Scientist: The target is a DUF1127 domain-containing protein from Roseobacteraceae, possibly just one domain of it.

Its sequence is: MAHALSNTSIGFGPNSSVSKLVTAFKTARARRAIFAQTYSELASLNDRELADIGVARSNIRAIAKKHAESAL

The starting nanobody is: QVQLQESGGGLVQAGGSLRLSCAAAGRTDAISRVGWFRQAPGKEREFVGTMFLSTGLMYYADSVKGRFIISRDNAKNTVYLQMNSLKPEDTAVYYCAAVIRRPGSSDSERYWGQGTQVTVSS

Co-folded model of the target and the binder:
Amino acid sequence: MAHALSNTSIGFGPNSSVSKLVTAFKTARARRAIFAQTYSELASLNDRELADIGVARSNIRAIAKKHAESAL
Amino acid sequence: QVQLQESGGGLVQAGGSLRLSCAAAGRTDAISRVGWFRQAPGKEREFVGTMFLSTGLMYYADSVKGRFIISRDNAKNTVYLQMNSLKPEDTAVYYCAAVIRRPGSSDSERYWGQGTQVTVSS
Repeated sequence: MAHALSNTSIGFGPNSSVSKLVTAFKTARARRAIFAQTYSELASLNDRELADIGVARSNIRAIAKKHAESAL
Repeated sequence: QVQLQESGGGLVQAGGSLRLSCAAAGRTDAISRVGWFRQAPGKEREFVGTMFLSTGLMYYADSVKGRFIISRDNAKNTVYLQMNSLKPEDTAVYYCAAVIRRPGSSDSERYWGQGTQVTVSS
């Protein structure tokens, strides 16, 4: 599919369609990494530590997701 | 092993702002999170907010969410609590707490400051 790749190369440069896709991909990867790190840290807390900060264990995933979305 | 000192408390009118500081000394490299708690007269100590130092996650009690912001200055080993839109019900002694994990244990160790008084007049 050389012609399809050739067509996608039209937008080379800052703010090109290709540059925007690469930036979006890198941002998504960074958010996944922040999510994984945040989830792991919260999941490592025992029930007493979670109660101290008013976090239900069932809410850990949602909290980590919100943090990852807002951190970048 | 970790010593904490709060500062910045005082008297402020409702709607005003204050910034509290929590300066840490000792084994500050072992701290995993710093939390803020408060205790009003005749009430139990309640959670205000916490910052997890490795992830930058900040988590707040619903009663202060959107009004209080935790921040830090790593060069000074200091964590701050910016308190905006203060209400009379925010009147309390504010404490910071640092948590470190004990080597070889799932339990954590918590160290408390001496507290700083915040009084919000109507």

Numbering runs sequentially along each chain, without an antibody scheme. What is the site like?

Colleague: It is mostly helical, with a hydrophobic patch of target Leu42, Leu45, Ile53, Val55 and Ile63 alongside acidic Glu41, Glu49 and Asp52. The binder covers the patch mainly with CDR2, helped by framework Phe47. Its Arg33 in CDR1 and Arg101 in CDR3 pair with Glu49, and its Arg110 with Asp52. All structures and binding effects here are computed predictions, not measurements.

Scientist: Each variant is compared with the parent, the best design so far. What does p.Ser106Ala do in the binder's CDR3?

Colleague: It is predicted to be neutral. Neither serine nor alanine keeps a steady contact with the target, so the hydroxyl appears dispensable. Binder Thr50 newly touches target Ile53, without evident benefit, and the parent stays.

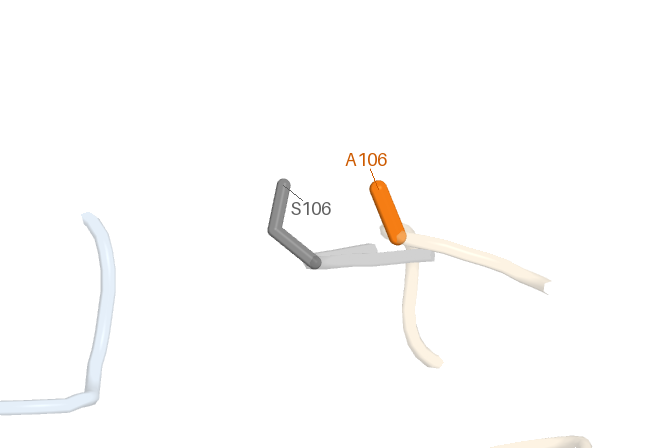
The site of p.Ser106Ala, with the old side chain gray and the new one orange; target residues, blue in these close-ups, are too distant to be drawn. Here and below, any dashes link polar atoms that lie close in one sampled model; the discussion ignores those that don't recur across predictions.

Scientist: What about p.Thr55Asn in CDR2 with p.Arg110Lys in CDR3?

Colleague: That variant is a poorer predicted binder. Thr55 rests against target Gln37, hydrogen-bonds to Glu41 and makes a backbone hydrogen bond with His67. Asparagine retains only the Gln37 contact, while Lys110 preserves the salt bridge to Asp52. Elsewhere, binder Leu57 loses target Ile63, and binder Ser106 gains a backbone hydrogen bond with Asn46. The losses suggest trouble in CDR2, though the mutations aren't separated here.

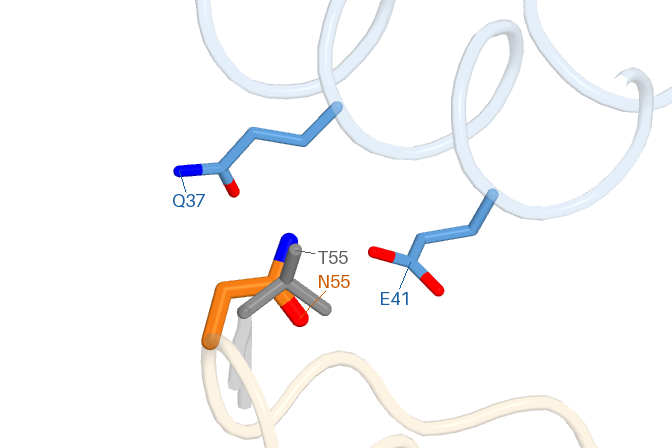
The p.Thr55Asn mutation near target Gln37 and Glu41, with the old binder laid onto the new pose.

Scientist: And p.Ser32Thr, p.Arg33Lys, p.Tyr59Ser and p.Arg101Ser together?

Colleague: By the model, this variant is far less likely to bind, and it cannot be placed reliably on the target. In the parent, CDR1's Ser32 only grazes Glu41, but both arginines pair with Glu49, and CDR2's Tyr59 covers Val55 and Ile63. Shortening one positive side chain, removing another and losing an aromatic ring plausibly disrupts both charge pairing and packing. No single mutation can be blamed.

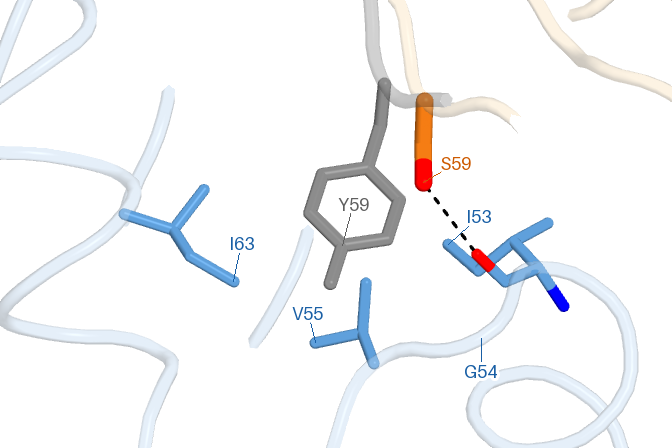
The p.Tyr59Ser mutation with target Ile53, Gly54, Val55 and Ile63.

Scientist: How does p.Phe52Thr in CDR2 fare with p.Ser108Trp in CDR3?

Colleague: The pair is predicted to weaken binding greatly, and no dependable complex emerges. The ring of Phe52 lies against target Glu41, Leu42, Leu45 and Ile53, an area threonine is probably too small to cover. Ser108 hydrogen-bonds to Glu49, where tryptophan would put a bulky ring in place of a small hydroxyl. Either could be responsible.

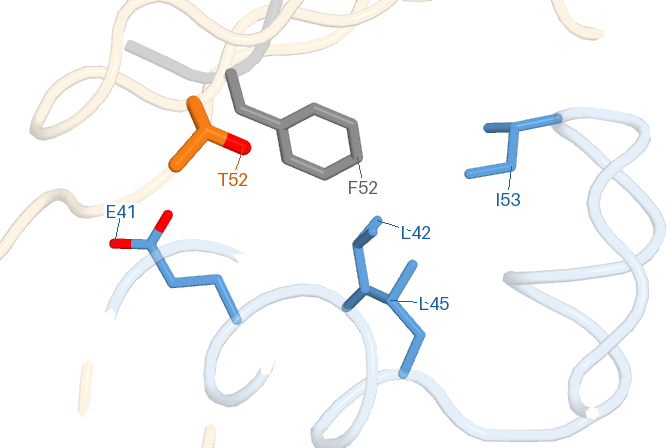
The p.Phe52Thr mutation with target Glu41, Leu42, Leu45 and Ile53.

Scientist: What happens with p.Thr55Tyr alone?

Colleague: It is inferior by the score. The pose is too uncertain to assign tyrosine any contacts. Threonine fits close to target Gln37, Glu41 and His67, so my inference is that a long aromatic side chain is hard to accommodate there.

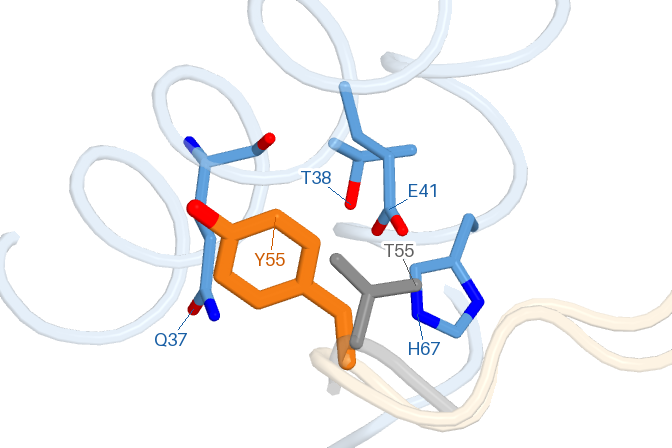
The p.Thr55Tyr variant laid onto the earlier design's pose, with target Gln37, Thr38, Glu41 and His67.

Scientist: Take p.Arg101Val with p.Arg110Gly, both in CDR3.

Colleague: Together they are predicted to be deleterious, and the model finds no convincing placement. Arg101 hydrogen-bonds to target Ser44 and pairs with Glu49, while Arg110 pairs with Asp52. Valine and glycine have neither the reach nor the charge for those salt bridges, though this variant can't tell us which loss matters.

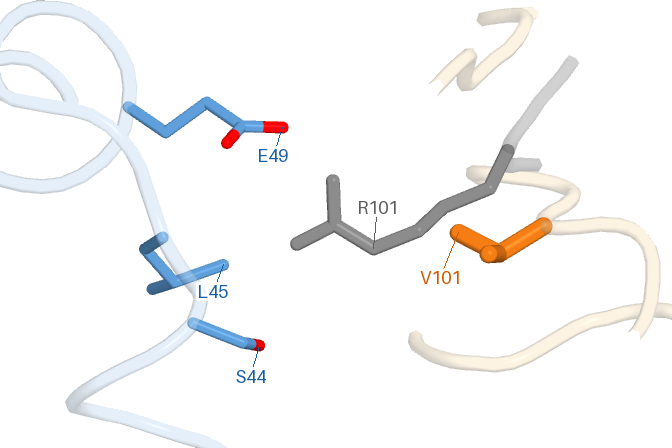
The p.Arg101Val mutation with target Ser44, Leu45 and Glu49.

Scientist: What of p.Gly56Ser in CDR2?

Colleague: The score is essentially unchanged. Glycine and serine both just brush target His67, so a small side chain seems tolerated. Neighboring Thr55 picks up a contact with target Thr38, but we still keep the starting design.

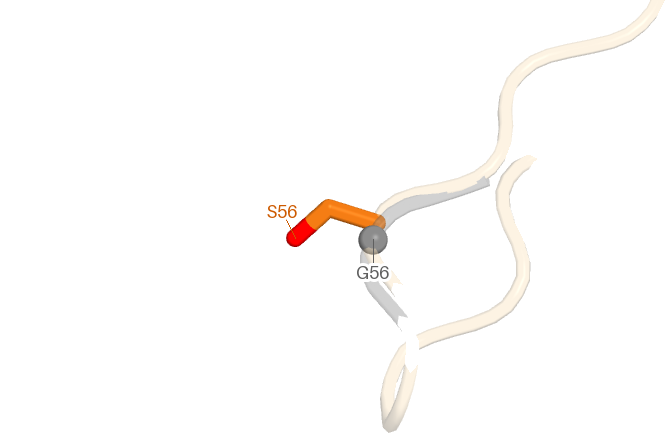
The site of p.Gly56Ser, with no target residue near enough to be drawn.

Scientist: And CDR2's p.Leu57Thr, combined with p.Arg110Lys?

Colleague: This makes a poorer predicted binder. Leu57 reaches target Thr38, Leu42, Ile63 and His67. Threonine still touches Thr38 and His67, even adding a hydrogen bond to Thr38, but loses the hydrophobic Leu42 and Ile63. Lys110 again holds its salt bridge to Asp52. The new hydrogen bond probably fails to repay the lost nonpolar contact, although lysine may contribute to the decline.

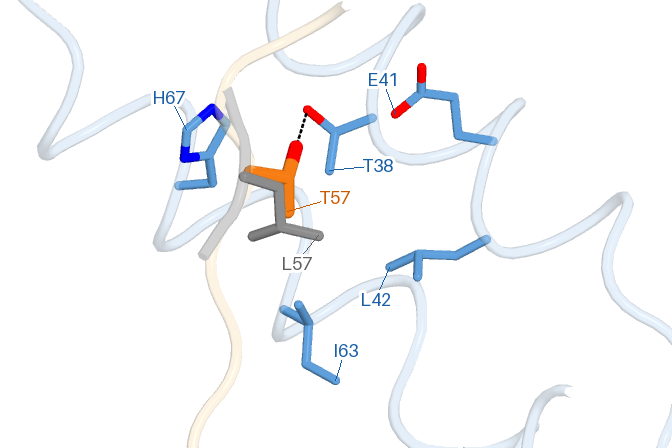
The p.Leu57Thr mutation with target Thr38, Glu41, Leu42, Ile63 and His67.

Scientist: Suppose p.Thr55Tyr comes with p.Tyr59Pro.

Colleague: The model rates that variant much less likely to bind and gives it no trustworthy pose. Tyrosine at 55 is already unfavorable alone. Proline at 59 also removes the ring covering target Val55 and Ile63, and may distort the CDR2 backbone, which could explain the larger drop.

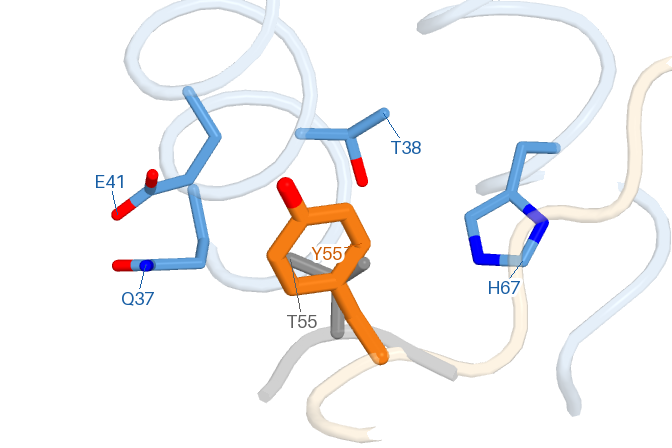
The p.Thr55Tyr mutation with target Gln37, Thr38, Glu41 and His67.

Scientist: What does p.Arg101Ser do by itself?

Colleague: It is predicted to weaken binding. Serine makes no lasting contact with the target, so the hydrogen bond to Ser44 and the salt bridge to Glu49 both disappear. This isolates Arg101, and suggests that its length and positive charge matter even with binder Arg33 available to Glu49.

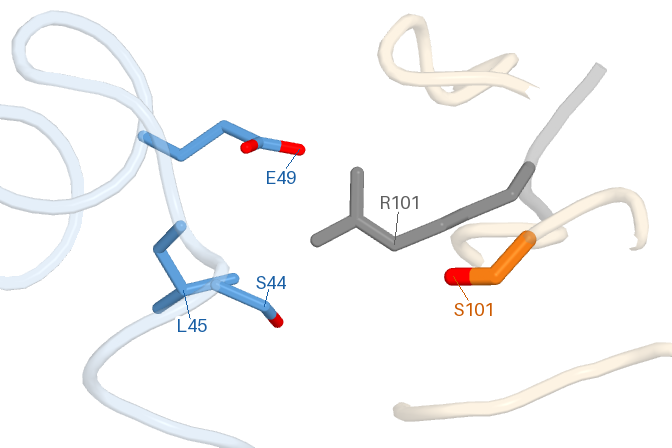
The p.Arg101Ser mutation with target Ser44, Leu45 and Glu49.

Scientist: How about p.Asp29Ser in CDR1 with p.Ser54Arg in CDR2?

Colleague: Their combined effect is predicted to be neutral, so neither is kept. Position 29 has no consistent target contact either way. Ser54 hydrogen-bonds to target Glu41, whereas arginine here only skims Gln37 and Glu41. Putting a positive charge near an acid doesn't guarantee a salt bridge.

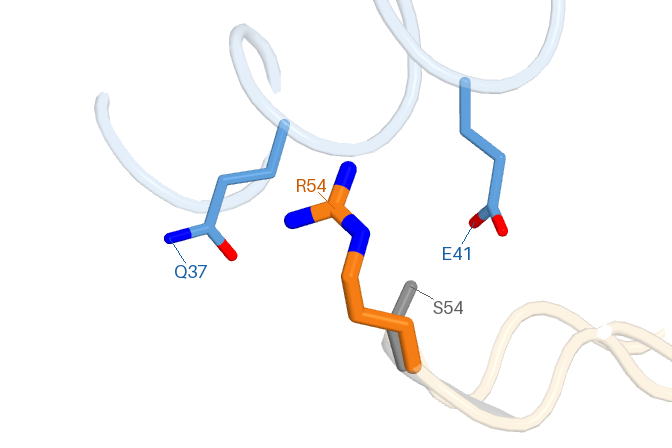
The p.Ser54Arg mutation with target Gln37 and Glu41.

Scientist: And p.Phe52Arg with p.Ser106Leu?

Colleague: That variant is far inferior by the score, with no reliable binding geometry. Arginine would bring a charge to where phenylalanine meets target Leu42, Leu45 and Ile53, which is usually costly. Ser106 has no regular contact to lose, so I suspect position 52, but leucine's added bulk isn't tested alone.

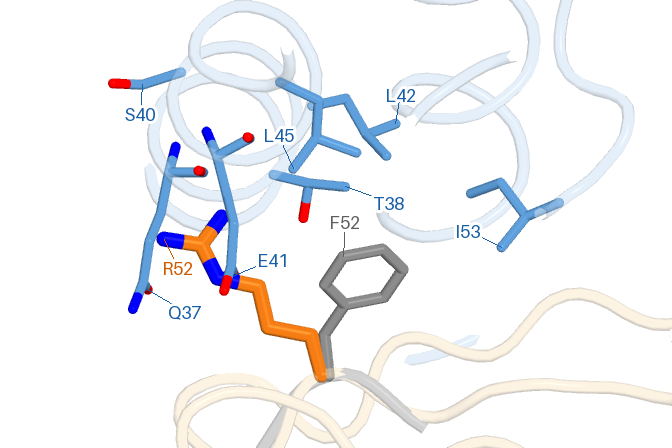
The p.Phe52Arg variant laid onto the earlier design's pose, with target Gln37, Thr38, Ser40, Glu41, Leu42, Leu45 and Ile53.

Scientist: What if p.Ser54Arg is paired with p.Leu57Phe?

Colleague: The result is a better predicted binder, and it becomes the parent. Arg54 now forms a salt bridge with target Glu41, replacing serine's hydrogen bond. Phe57 lies against Thr38, Leu42 and His67, although it gives up Ile63, and binder Thr55 loses its backbone hydrogen bond with His67. The broad ring may seat the loop so that arginine can engage. Without a variant carrying phenylalanine alone, the credit belongs to the pair.

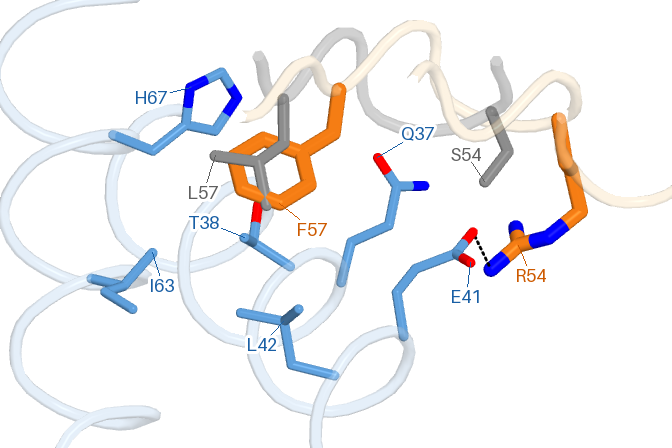
The p.Leu57Phe and p.Ser54Arg mutations with target Gln37, Thr38, Glu41, Leu42, Ile63 and His67.

Scientist: On this parent, what does p.Thr55Asn do?

Colleague: It is predicted to be deleterious. Threonine now nestles against target Gln37 and Glu41, and asparagine keeps only Gln37. Since this is the only mutation, it suggests that a polar amide is a poor substitute for threonine's branched shape and methyl group.

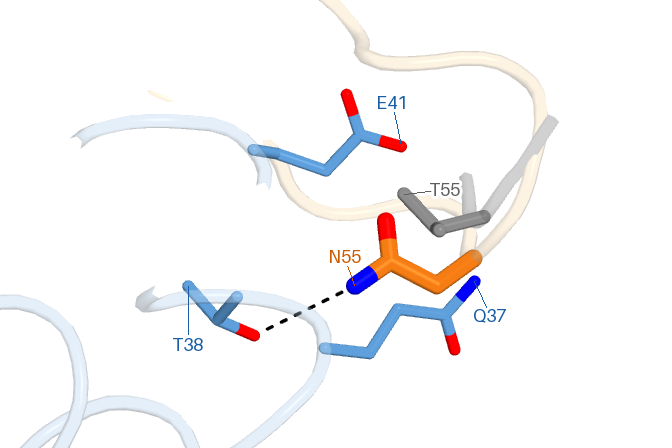
The p.Thr55Asn mutation with target Gln37, Thr38 and Glu41.

Scientist: And p.Thr55Ile?

Colleague: That variant is superior by the score and takes over as parent. Isoleucine touches the same target residues, Gln37 and Glu41, so contacts alone don't explain the gain. Like threonine, it branches at the beta carbon, but it offers more nonpolar surface to their side-chain carbons. A preference for a compact, branched shape would also fit the asparagine and tyrosine results.

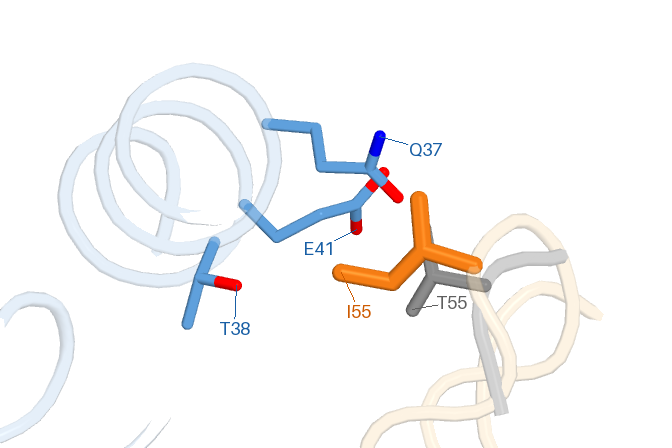
The p.Thr55Ile mutation with target Gln37, Thr38 and Glu41.

Scientist: What about p.Met58Pro in CDR2, with p.Ser105Thr, p.Ser106Thr and p.Arg110Asp in CDR3?

Colleague: This set is predicted to strengthen binding, and all of it is carried forward. Positions 58 and 105 make no sustained target contact before or after. Thr106 gains a backbone hydrogen bond with target Asn46, though serine also makes one in an earlier, inferior variant. Position 110 changes partners: arginine pairs with Asp52, whereas aspartate pairs with target Arg48, at the price of lying near Asp52's like charge. The new bridge may help, as may a stiffer backbone from proline, but no mutation is isolated.

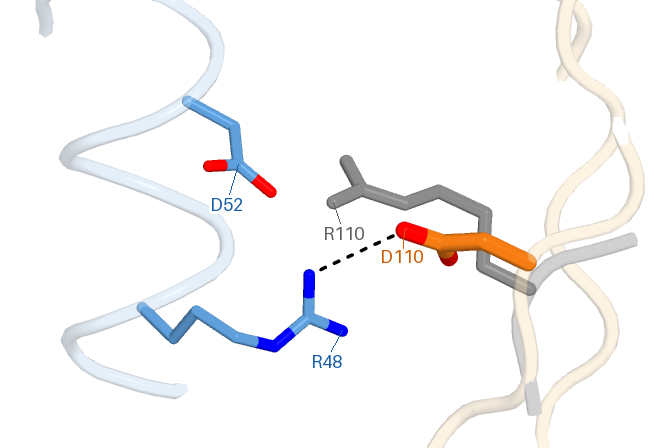
The p.Arg110Asp mutation with target Arg48 and Asp52.

Scientist: Which design is best overall?

Colleague: That last variant, which combines p.Ser54Arg, p.Thr55Ile, p.Leu57Phe, p.Met58Pro, p.Ser105Thr, p.Ser106Thr and p.Arg110Asp. It is a far better predicted binder than the start, and its interface is modelled with confidence.

Its sequence is: QVQLQESGGGLVQAGGSLRLSCAAAGRTDAISRVGWFRQAPGKEREFVGTMFLRIGFPYYADSVKGRFIISRDNAKNTVYLQMNSLKPEDTAVYYCAAVIRRPGTTDSEDYWGQGTQVTVSS

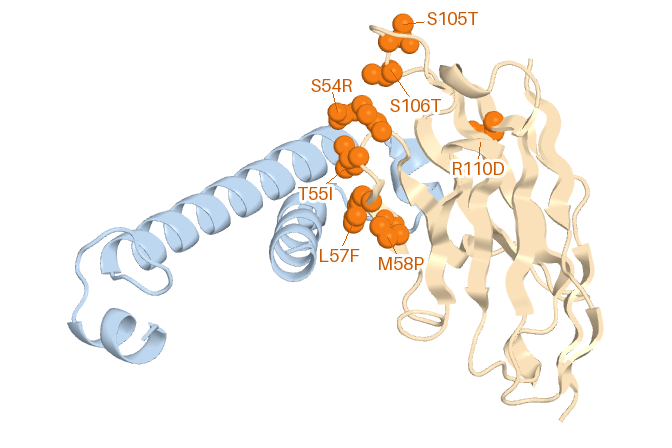
The whole final complex, with the target pale blue, the binder pale orange and side chains that differ from the start as orange spheres.

Scientist: So what does this target want from a binder?

Colleague: The predictions favor aromatic cover for its hydrophobic patch: binder Phe52 on Leu42 and Leu45, Phe57 on Thr38, Leu42 and His67, Tyr59 on Val55 and Ile63, and Phe47 on Ile53. At binder position 55, they favor branched, nonpolar isoleucine against Gln37, Thr38 and Glu41.

Around that core, they favor long positive side chains facing the acids, with Arg33 and Arg101 at Glu49, and Arg54 at Glu41 when accompanied by Phe57. The small Ser108 supplies hydrogen bonds to Arg48 and Glu49. Position 110 can pair with Asp52 or Arg48, and the best design uses aspartate to reach Arg48.

They argue against asparagine or tyrosine at 55 and against shortening Arg101 to serine. With less certainty, because those mutations come in combinations, they also disfavor small polar or charged residues at 52, threonine at 57, loss of the ring at 59 and a bulky residue at 108.